The target was a copper resistance CopC family protein from Robiginitomaculaceae.

Target sequence: MKRSVLKLTLGAFLMASLLAPTAMAHTKVQSATLEDGGVYQTMPDVFDLVFAQKVGLATFSLKDSEGKAVVVDFTPSKSREAKFSIPMPELKSGLYEMTWRAVSKDGHVVKGSLSFTVQ

Starting nanobody, numbered sequentially like the target: QVQLVESGGGLVQPGGSLRLSCAASGFTFSPYLMAWFRQAPGKEREGVSWLFWDTGATTYVDSVKDRFTISRHNANNTVYLQMNMLKPEDTAIYYCAAEVSEGPGEIRDEDYYWGQGTQVTVSS

Computed backbone of the complex, before any changes:
Amino acid sequence: MKRSVLKLTLGAFLMASLLAPTAMAHTKVQSATLEDGGVYQTMPDVFDLVFAQKVGLATFSLKDSEGKAVVVDFTPSKSREAKFSIPMPELKSGLYEMTWRAVSKDGHVVKGSLSFTVQ
Amino acid sequence: QVQLVESGGGLVQPGGSLRLSCAASGFTFSPYLMAWFRQAPGKEREGVSWLFWDTGATTYVDSVKDRFTISRHNANNTVYLQMNMLKPEDTAIYYCAAEVSEGPGEIRDEDYYWGQGTQVTVSS
Repeated sequence: MKRSVLKLTLGAFLMASLLAPTAMAHTKVQSATLEDGGVYQTMPDVFDLVFAQKVGLATFSLKDSEGKAVVVDFTPSKSREAKFSIPMPELKSGLYEMTWRAVSKDGHVVKGSLSFTVQ
Repeated sequence: QVQLVESGGGLVQPGGSLRLSCAASGFTFSPYLMAWFRQAPGKEREGVSWLFWDTGATTYVDSVKDRFTISRHNANNTVYLQMNMLKPEDTAIYYCAAEVSEGPGEIRDEDYYWGQGTQVTVSS
């Protein structure tokens, strides 16, 4: 449970939505070009990230195994979309982690990540 | 103990501009993100703009893109909403909201701290 549950926000909506699927369905990733834990000998030219609904993709980052940022040609979308295509940089062999933050129309913020290995 | 105080609302004609401010206090550290929401009469509250504190990244709802700009004061936990080219449909109570720490999973309405709101009225 997130520590933010201790906020001053009235929990009536949360209580009334016991087992409410709508709270769990927001901004869910529907598909992505790479799989979490995937091992790749060749990288795609473009990483496609598809959400179950239109979102604002606010941040996207890529880090190597030492936690150092890898430059990615990412510009936050000017409009809300369900699909984002992000050009992949050339990557050395190693372990990488992608992370992103998306904001749905109703104000919910969802973060996601996946790790992958380049051989 | 976290408090958010909005200011800068008022009555403005269509095409005009306003600048809202939100002063945040009671945080031990910088917030994870700050945001503006609005609620028009008879409508549900909707998100307007978000600023992620660590990266400075911003995003907007489509209806205000290129007209509204969220920004922050680097020396304190204050965010602004510059609203240009205002339209009657922008009439609403504007709320400042903040999330103080990144948690696992989704950030939802109950995860924000909320201000009291400031009224913006766009009318000729």

All structures and binding effects described here came from calculation rather than experiment.

Trial 1 made the CDR3 mutation I107A, and predicted affinity fell. The isoleucine had rested against target V109 while their backbones shared a hydrogen bond. Alanine kept the bond but lost the side-chain contact, which probably explained the drop. The starting design was retained.

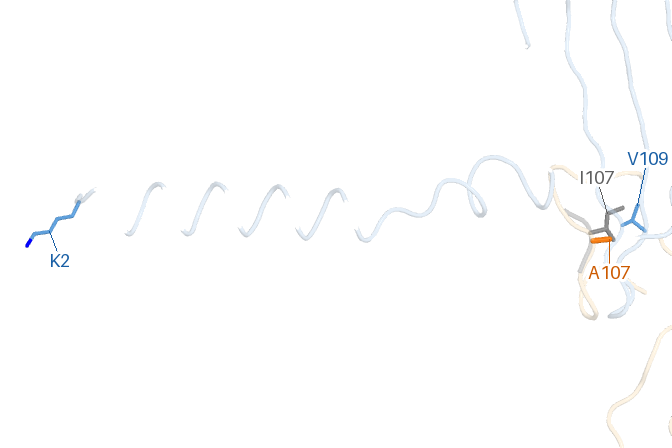
Binder mutation I107A near target V109, with the old side chain in gray, the new one in orange and target residues in blue. Dashes in these pictures mark polar contacts in a single prediction; some don't hold up in repeat predictions, and the text doesn't count them.

Trial 2 combined P104L and R108K in CDR3, and the calculation favored the pair. Proline had only grazed target K111, whereas the longer, nonpolar leucine lay along strand residues K111, G112 and S113. Lysine gave up the arginine's contact with target H108. The nanobody also shifted, bringing its A57 against target P76 and moving its E106 off target V110. The leucine's wider coverage was a plausible source of the gain, although neither mutation was tested alone. Both were carried forward.

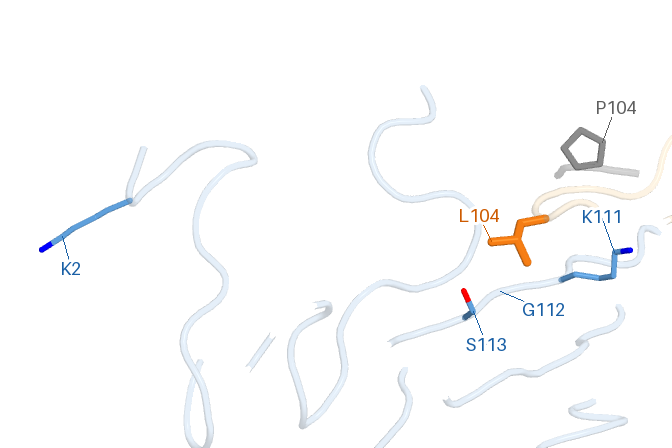
Binder mutation P104L beside target K111, G112 and S113.

Trial 3 introduced D54E in CDR2 and gave a better predicted binder. Aspartate had formed a salt bridge with target R101. Glutamate, one carbon longer, lost it and merely brushed target T59 and S61, while neighboring binder T55 gained contact with target P76. The loop may have settled more comfortably without the bridge. This became the best design so far.

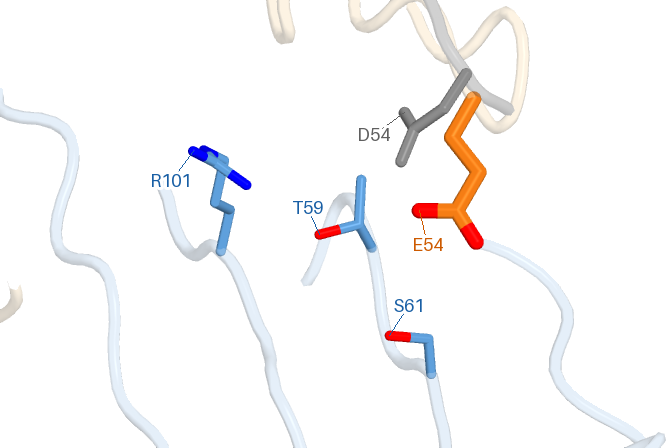
Binder mutation D54E with target T59, S61 and R101.

In trial 4, F52W in CDR2 and S101E in CDR3 together ranked far lower than the best design so far. Binder F52 had covered target A58, T59, R101, V103 and V109, a largely nonpolar strand surface, and tryptophan reached the same residues. Glutamate lost the serine's faint contacts with target R101 and K111. Despite new hydrogen bonds elsewhere, binder L33 left target V109, and binder T55 lost its hold on target A58 and T59. The larger ring may have displaced its neighbors, but the glutamate could also have contributed. Neither was kept.

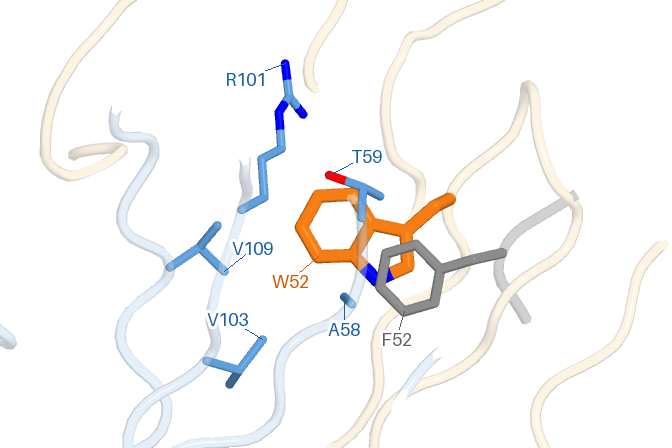
Binder mutation F52W over target A58, T59, R101, V103 and V109.

Trial 5 paired L33Y in CDR1 with E99S in CDR3, and predicted affinity fell sharply. Tyrosine met target V109 as leucine had, but the short, neutral serine could not replace the glutamate's salt bridge to target R101. The binder shifted, its Y32 leaving that arginine and its T55 leaving target A58 and T59. Lost charge pairing and added bulk were both possible causes, and the pair was dropped.

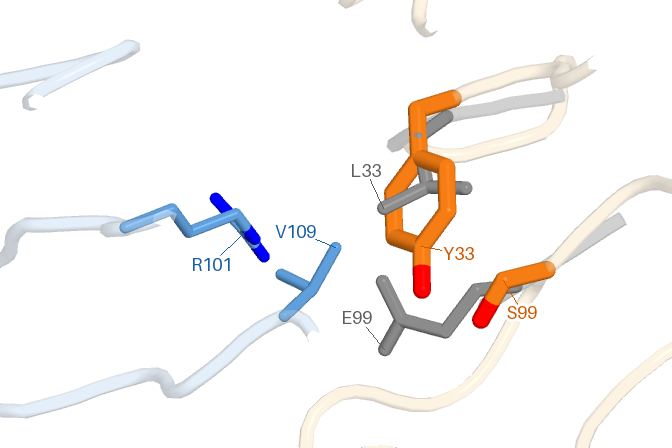
Binder mutations L33Y and E99S near target R101 and V109.

Y32N in CDR1 and G105P in CDR3, tested in trial 6, were strongly disfavored by the calculation. The tyrosine had leaned against target R101, which asparagine scarcely reached. Proline preserved the backbone hydrogen bond to target K111 and added contact with H26. The binder moved, gaining some contacts but detaching its T55 from target A58, T59 and P76. Removing the aromatic ring or constraining the glycine's flexible backbone could have been responsible. Both were discarded.

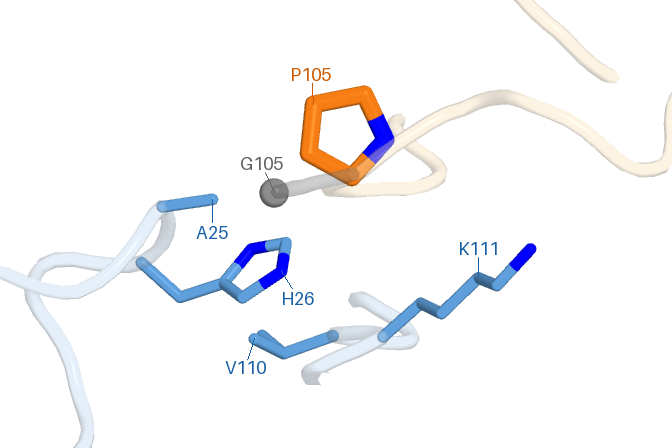
Binder mutation G105P near target H26, V110 and K111.

Trial 7 tested L33W with the CDR3 mutation E106M and produced a much poorer predicted binder. Tryptophan still touched target V109. Methionine stayed against target H108 but lost the glutamate's hydrogen bond to it. The histidine may have needed a polar partner, or a large ring may have crowded binder position 33. The best design so far was unchanged.

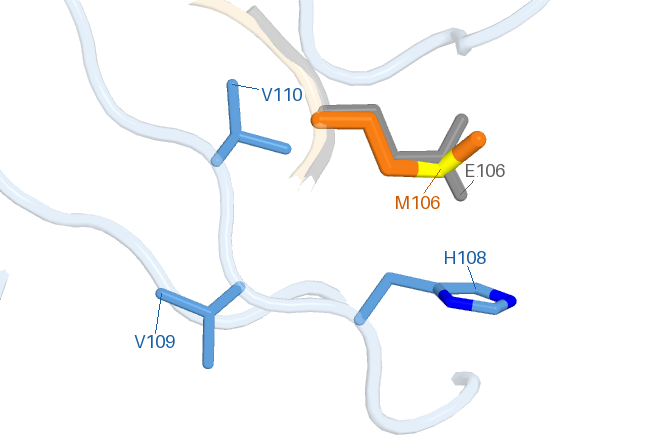
Binder mutation E106M beside target H108, V109 and V110.

Trial 8 brought together F52L and the CDR3 mutation D109S, which were predicted to be very harmful. No reliable binding arrangement emerged, so the new contacts could not be read. Binder D109 had lacked a stable target partner, making the loss of the broad F52 ring the likelier cause. The variant was set aside.

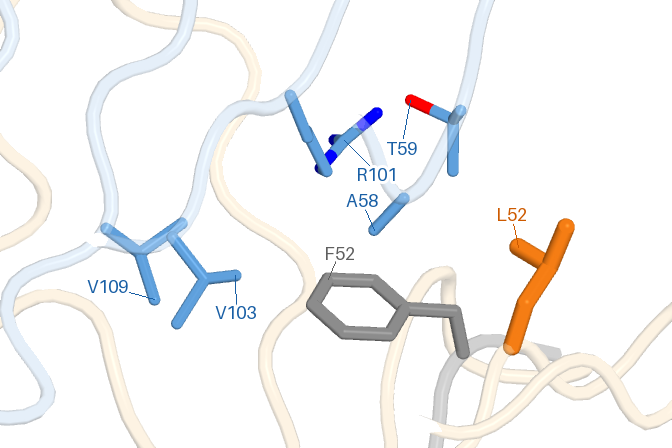
Binder mutation F52L with target A58, T59, R101, V103 and V109.

With E110L in CDR3, trial 9 ranked lower. Neither glutamate nor leucine made lasting contact with the target, so the contacts did not explain the result. The glutamate was retained.

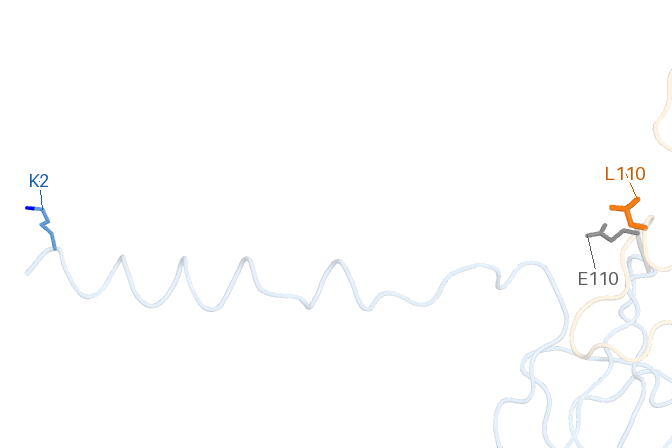
Binder mutation E110L with target K2.

In trial 10, W53F in CDR2 was joined by E106Q, and predicted affinity rose. Neither aromatic residue at binder position 53 engaged the target consistently. Glutamine kept both the close contact and the hydrogen bond with target H108, suggesting that a neutral polar group was sufficient there. Binder E54 also settled against target T59. These small differences did not reveal which mutation helped, and both were adopted.

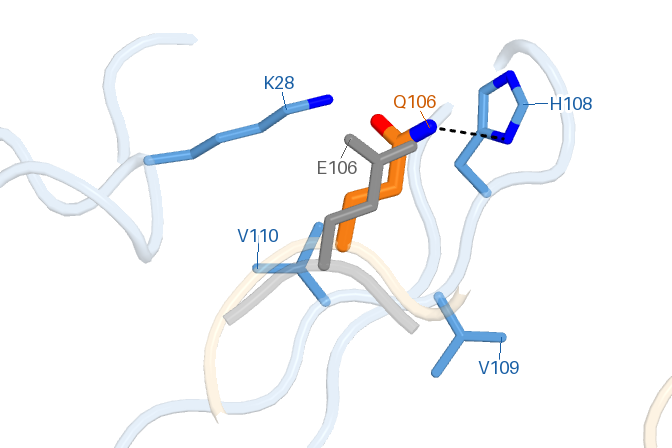
Binder mutation E106Q near target H108, V109 and V110.

Trial 11 combined L33S with I107A and ranked higher than the best design so far. Serine gave up the leucine's contact with target V109, but this time alanine kept both side-chain contact and the backbone hydrogen bond with that valine. Binder E99 drew against target R101. Target K111 gained a salt bridge from binder D111 and a backbone hydrogen bond from binder G103, while losing contacts with binder E102 and L104. The smaller side chains may have let CDR3 reseat itself. The contrast with trial 1 suggested that the effect of I107A depended on its surroundings. Both mutations were carried forward.

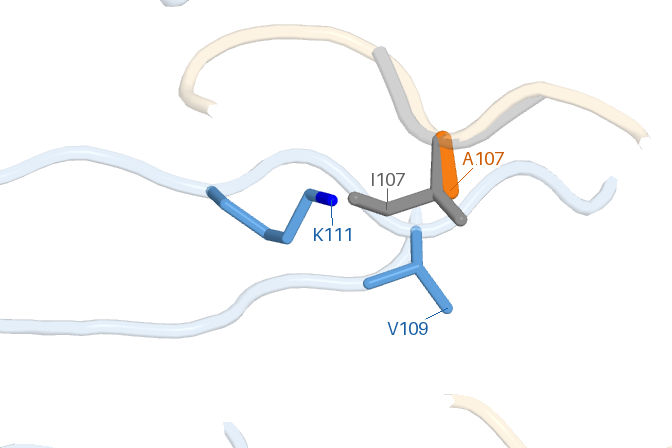
Binder mutation I107A near target V109 and K111.

The calculation strongly disfavored F52V with G105N in trial 12. The complex could not be modelled with confidence. Valine was probably too small to cover the surface beneath binder F52, and asparagine might have disturbed the backbone bond from binder G105 to target K111. Neither was retained.

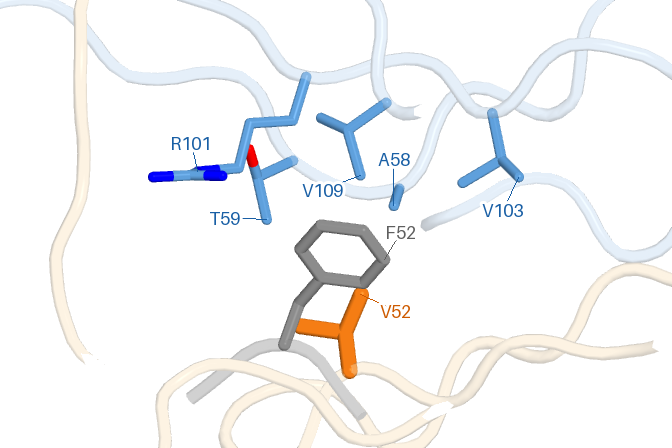
Binder mutation F52V with target A58, T59, R101, V103 and V109.

Trial 13 made Y32E and L104Q, yielding a poorer predicted binder. Glutamate stayed against target R101 and added a salt bridge. Glutamine hydrogen-bonded to target S113 and still touched G112, but lost the leucine's contact with H26. Binder G103 also lost its bond to target K111. The new polar interactions apparently did not repay these losses, perhaps because polar groups must shed water to pair. The variant was dropped.

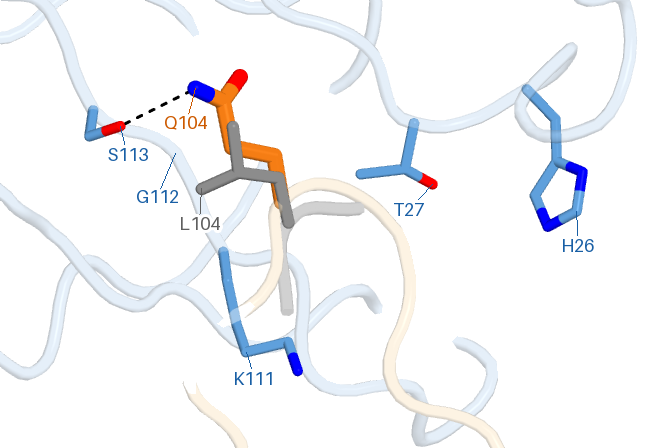
Binder mutation L104Q near target H26, G112 and S113.

Trial 14 tested F52R alone, and predicted affinity fell steeply. The nanobody had no dependable placement on the target. Arginine would have put a positive charge over nonpolar A58, V103 and V109 of the target and beside its R101, a likely mismatch. Phenylalanine stayed.

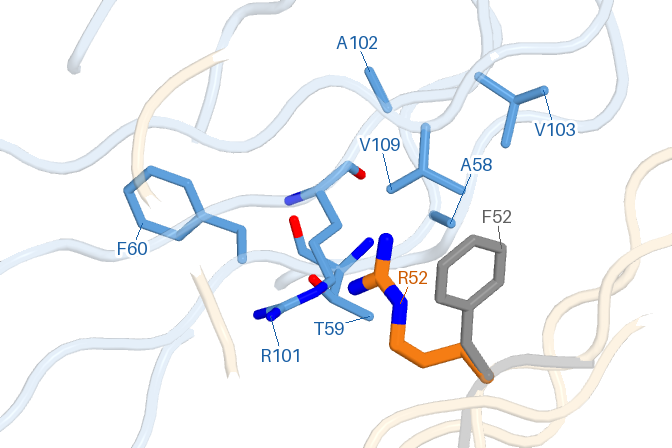
Binder mutation F52R laid onto the earlier design's pose, with target residues including A58, R101, V103 and V109.

S101D and D111W, both in CDR3, ranked far lower in trial 15. The binding geometry became uncertain. Binder S101 had hydrogen-bonded through its backbone to target R101, and binder D111 had paired with target K111. Tryptophan could not supply that salt bridge, and aspartate may have unsettled the loop. Both were discarded.

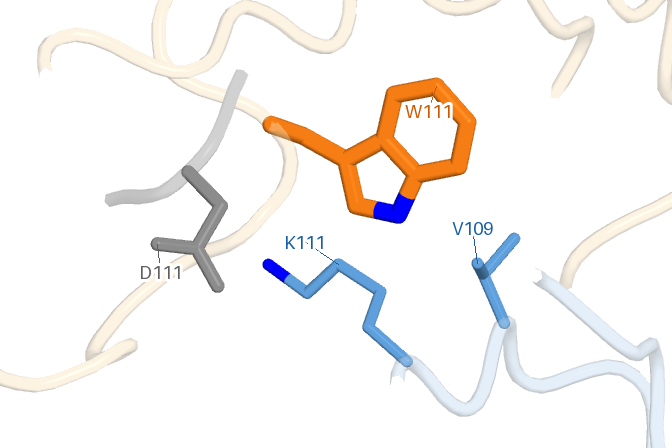
Binder mutation D111W laid onto the earlier design's pose, with target V109 and K111.

Trial 16 paired F52L with D111E, a combination predicted to be very harmful. Again, no trustworthy complex emerged. Glutamate preserved the charge that had paired with target K111, so suspicion fell mainly on the leucine, as in trial 8, although the longer acid could not be cleared. Neither was kept.

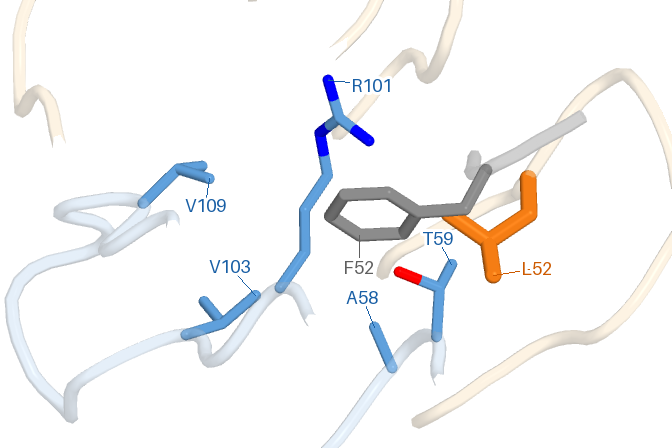
Binder mutation F52L shown with target A58, T59, R101, V103 and V109.

The best design overall came from trial 11 and carried L33S, W53F, D54E, P104L, E106Q, I107A and R108K. It ranked far higher than the starting nanobody, and its interface was predicted with confidence.

Final sequence: QVQLVESGGGLVQPGGSLRLSCAASGFTFSPYSMAWFRQAPGKEREGVSWLFFETGATTYVDSVKDRFTISRHNANNTVYLQMNMLKPEDTAIYYCAAEVSEGLGQAKDEDYYWGQGTQVTVSS

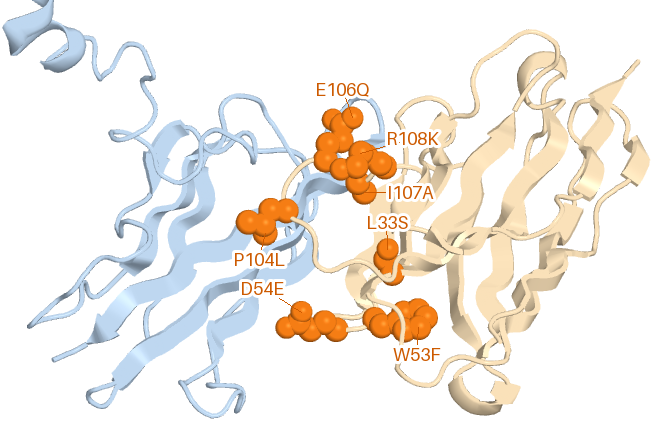
The whole final complex, with the target in pale blue, the binder in pale orange and side chains that differ from the start as orange spheres.

Against this target, the predictions favored aromatic coverage of the strand surface around target V103 and V109, supplied by binder W50 and F52. Every variant that replaced F52 ranked far lower, although only arginine was tested alone. Nearby, binder T55 hydrogen-bonded to the backbone of target A58, and T55 and A57 both met target P76.

CDR3 followed the target strand from H108 to S113, with backbone hydrogen bonds from binder G103 and G105 to target K111 and from binder A107 to target V109. The favored designs had nonpolar leucine at binder position 104, glycine at 105 and a polar residue at 106, although the glutamine's hydrogen bond to target H108 was absent from the final model. Small residues at binder positions 33 and 107 did well together.

The target's positive charges were matched by acids: binder E99 with target R101 and K111, binder D111 with target K111, and framework D62 with target R80. Binder Y32 also lay against target R101. The predictions argued for preserving these partners and for avoiding replacements of F52, large rings at binder position 33 and acids at binder position 101, with the caution that most of this evidence came from paired mutations.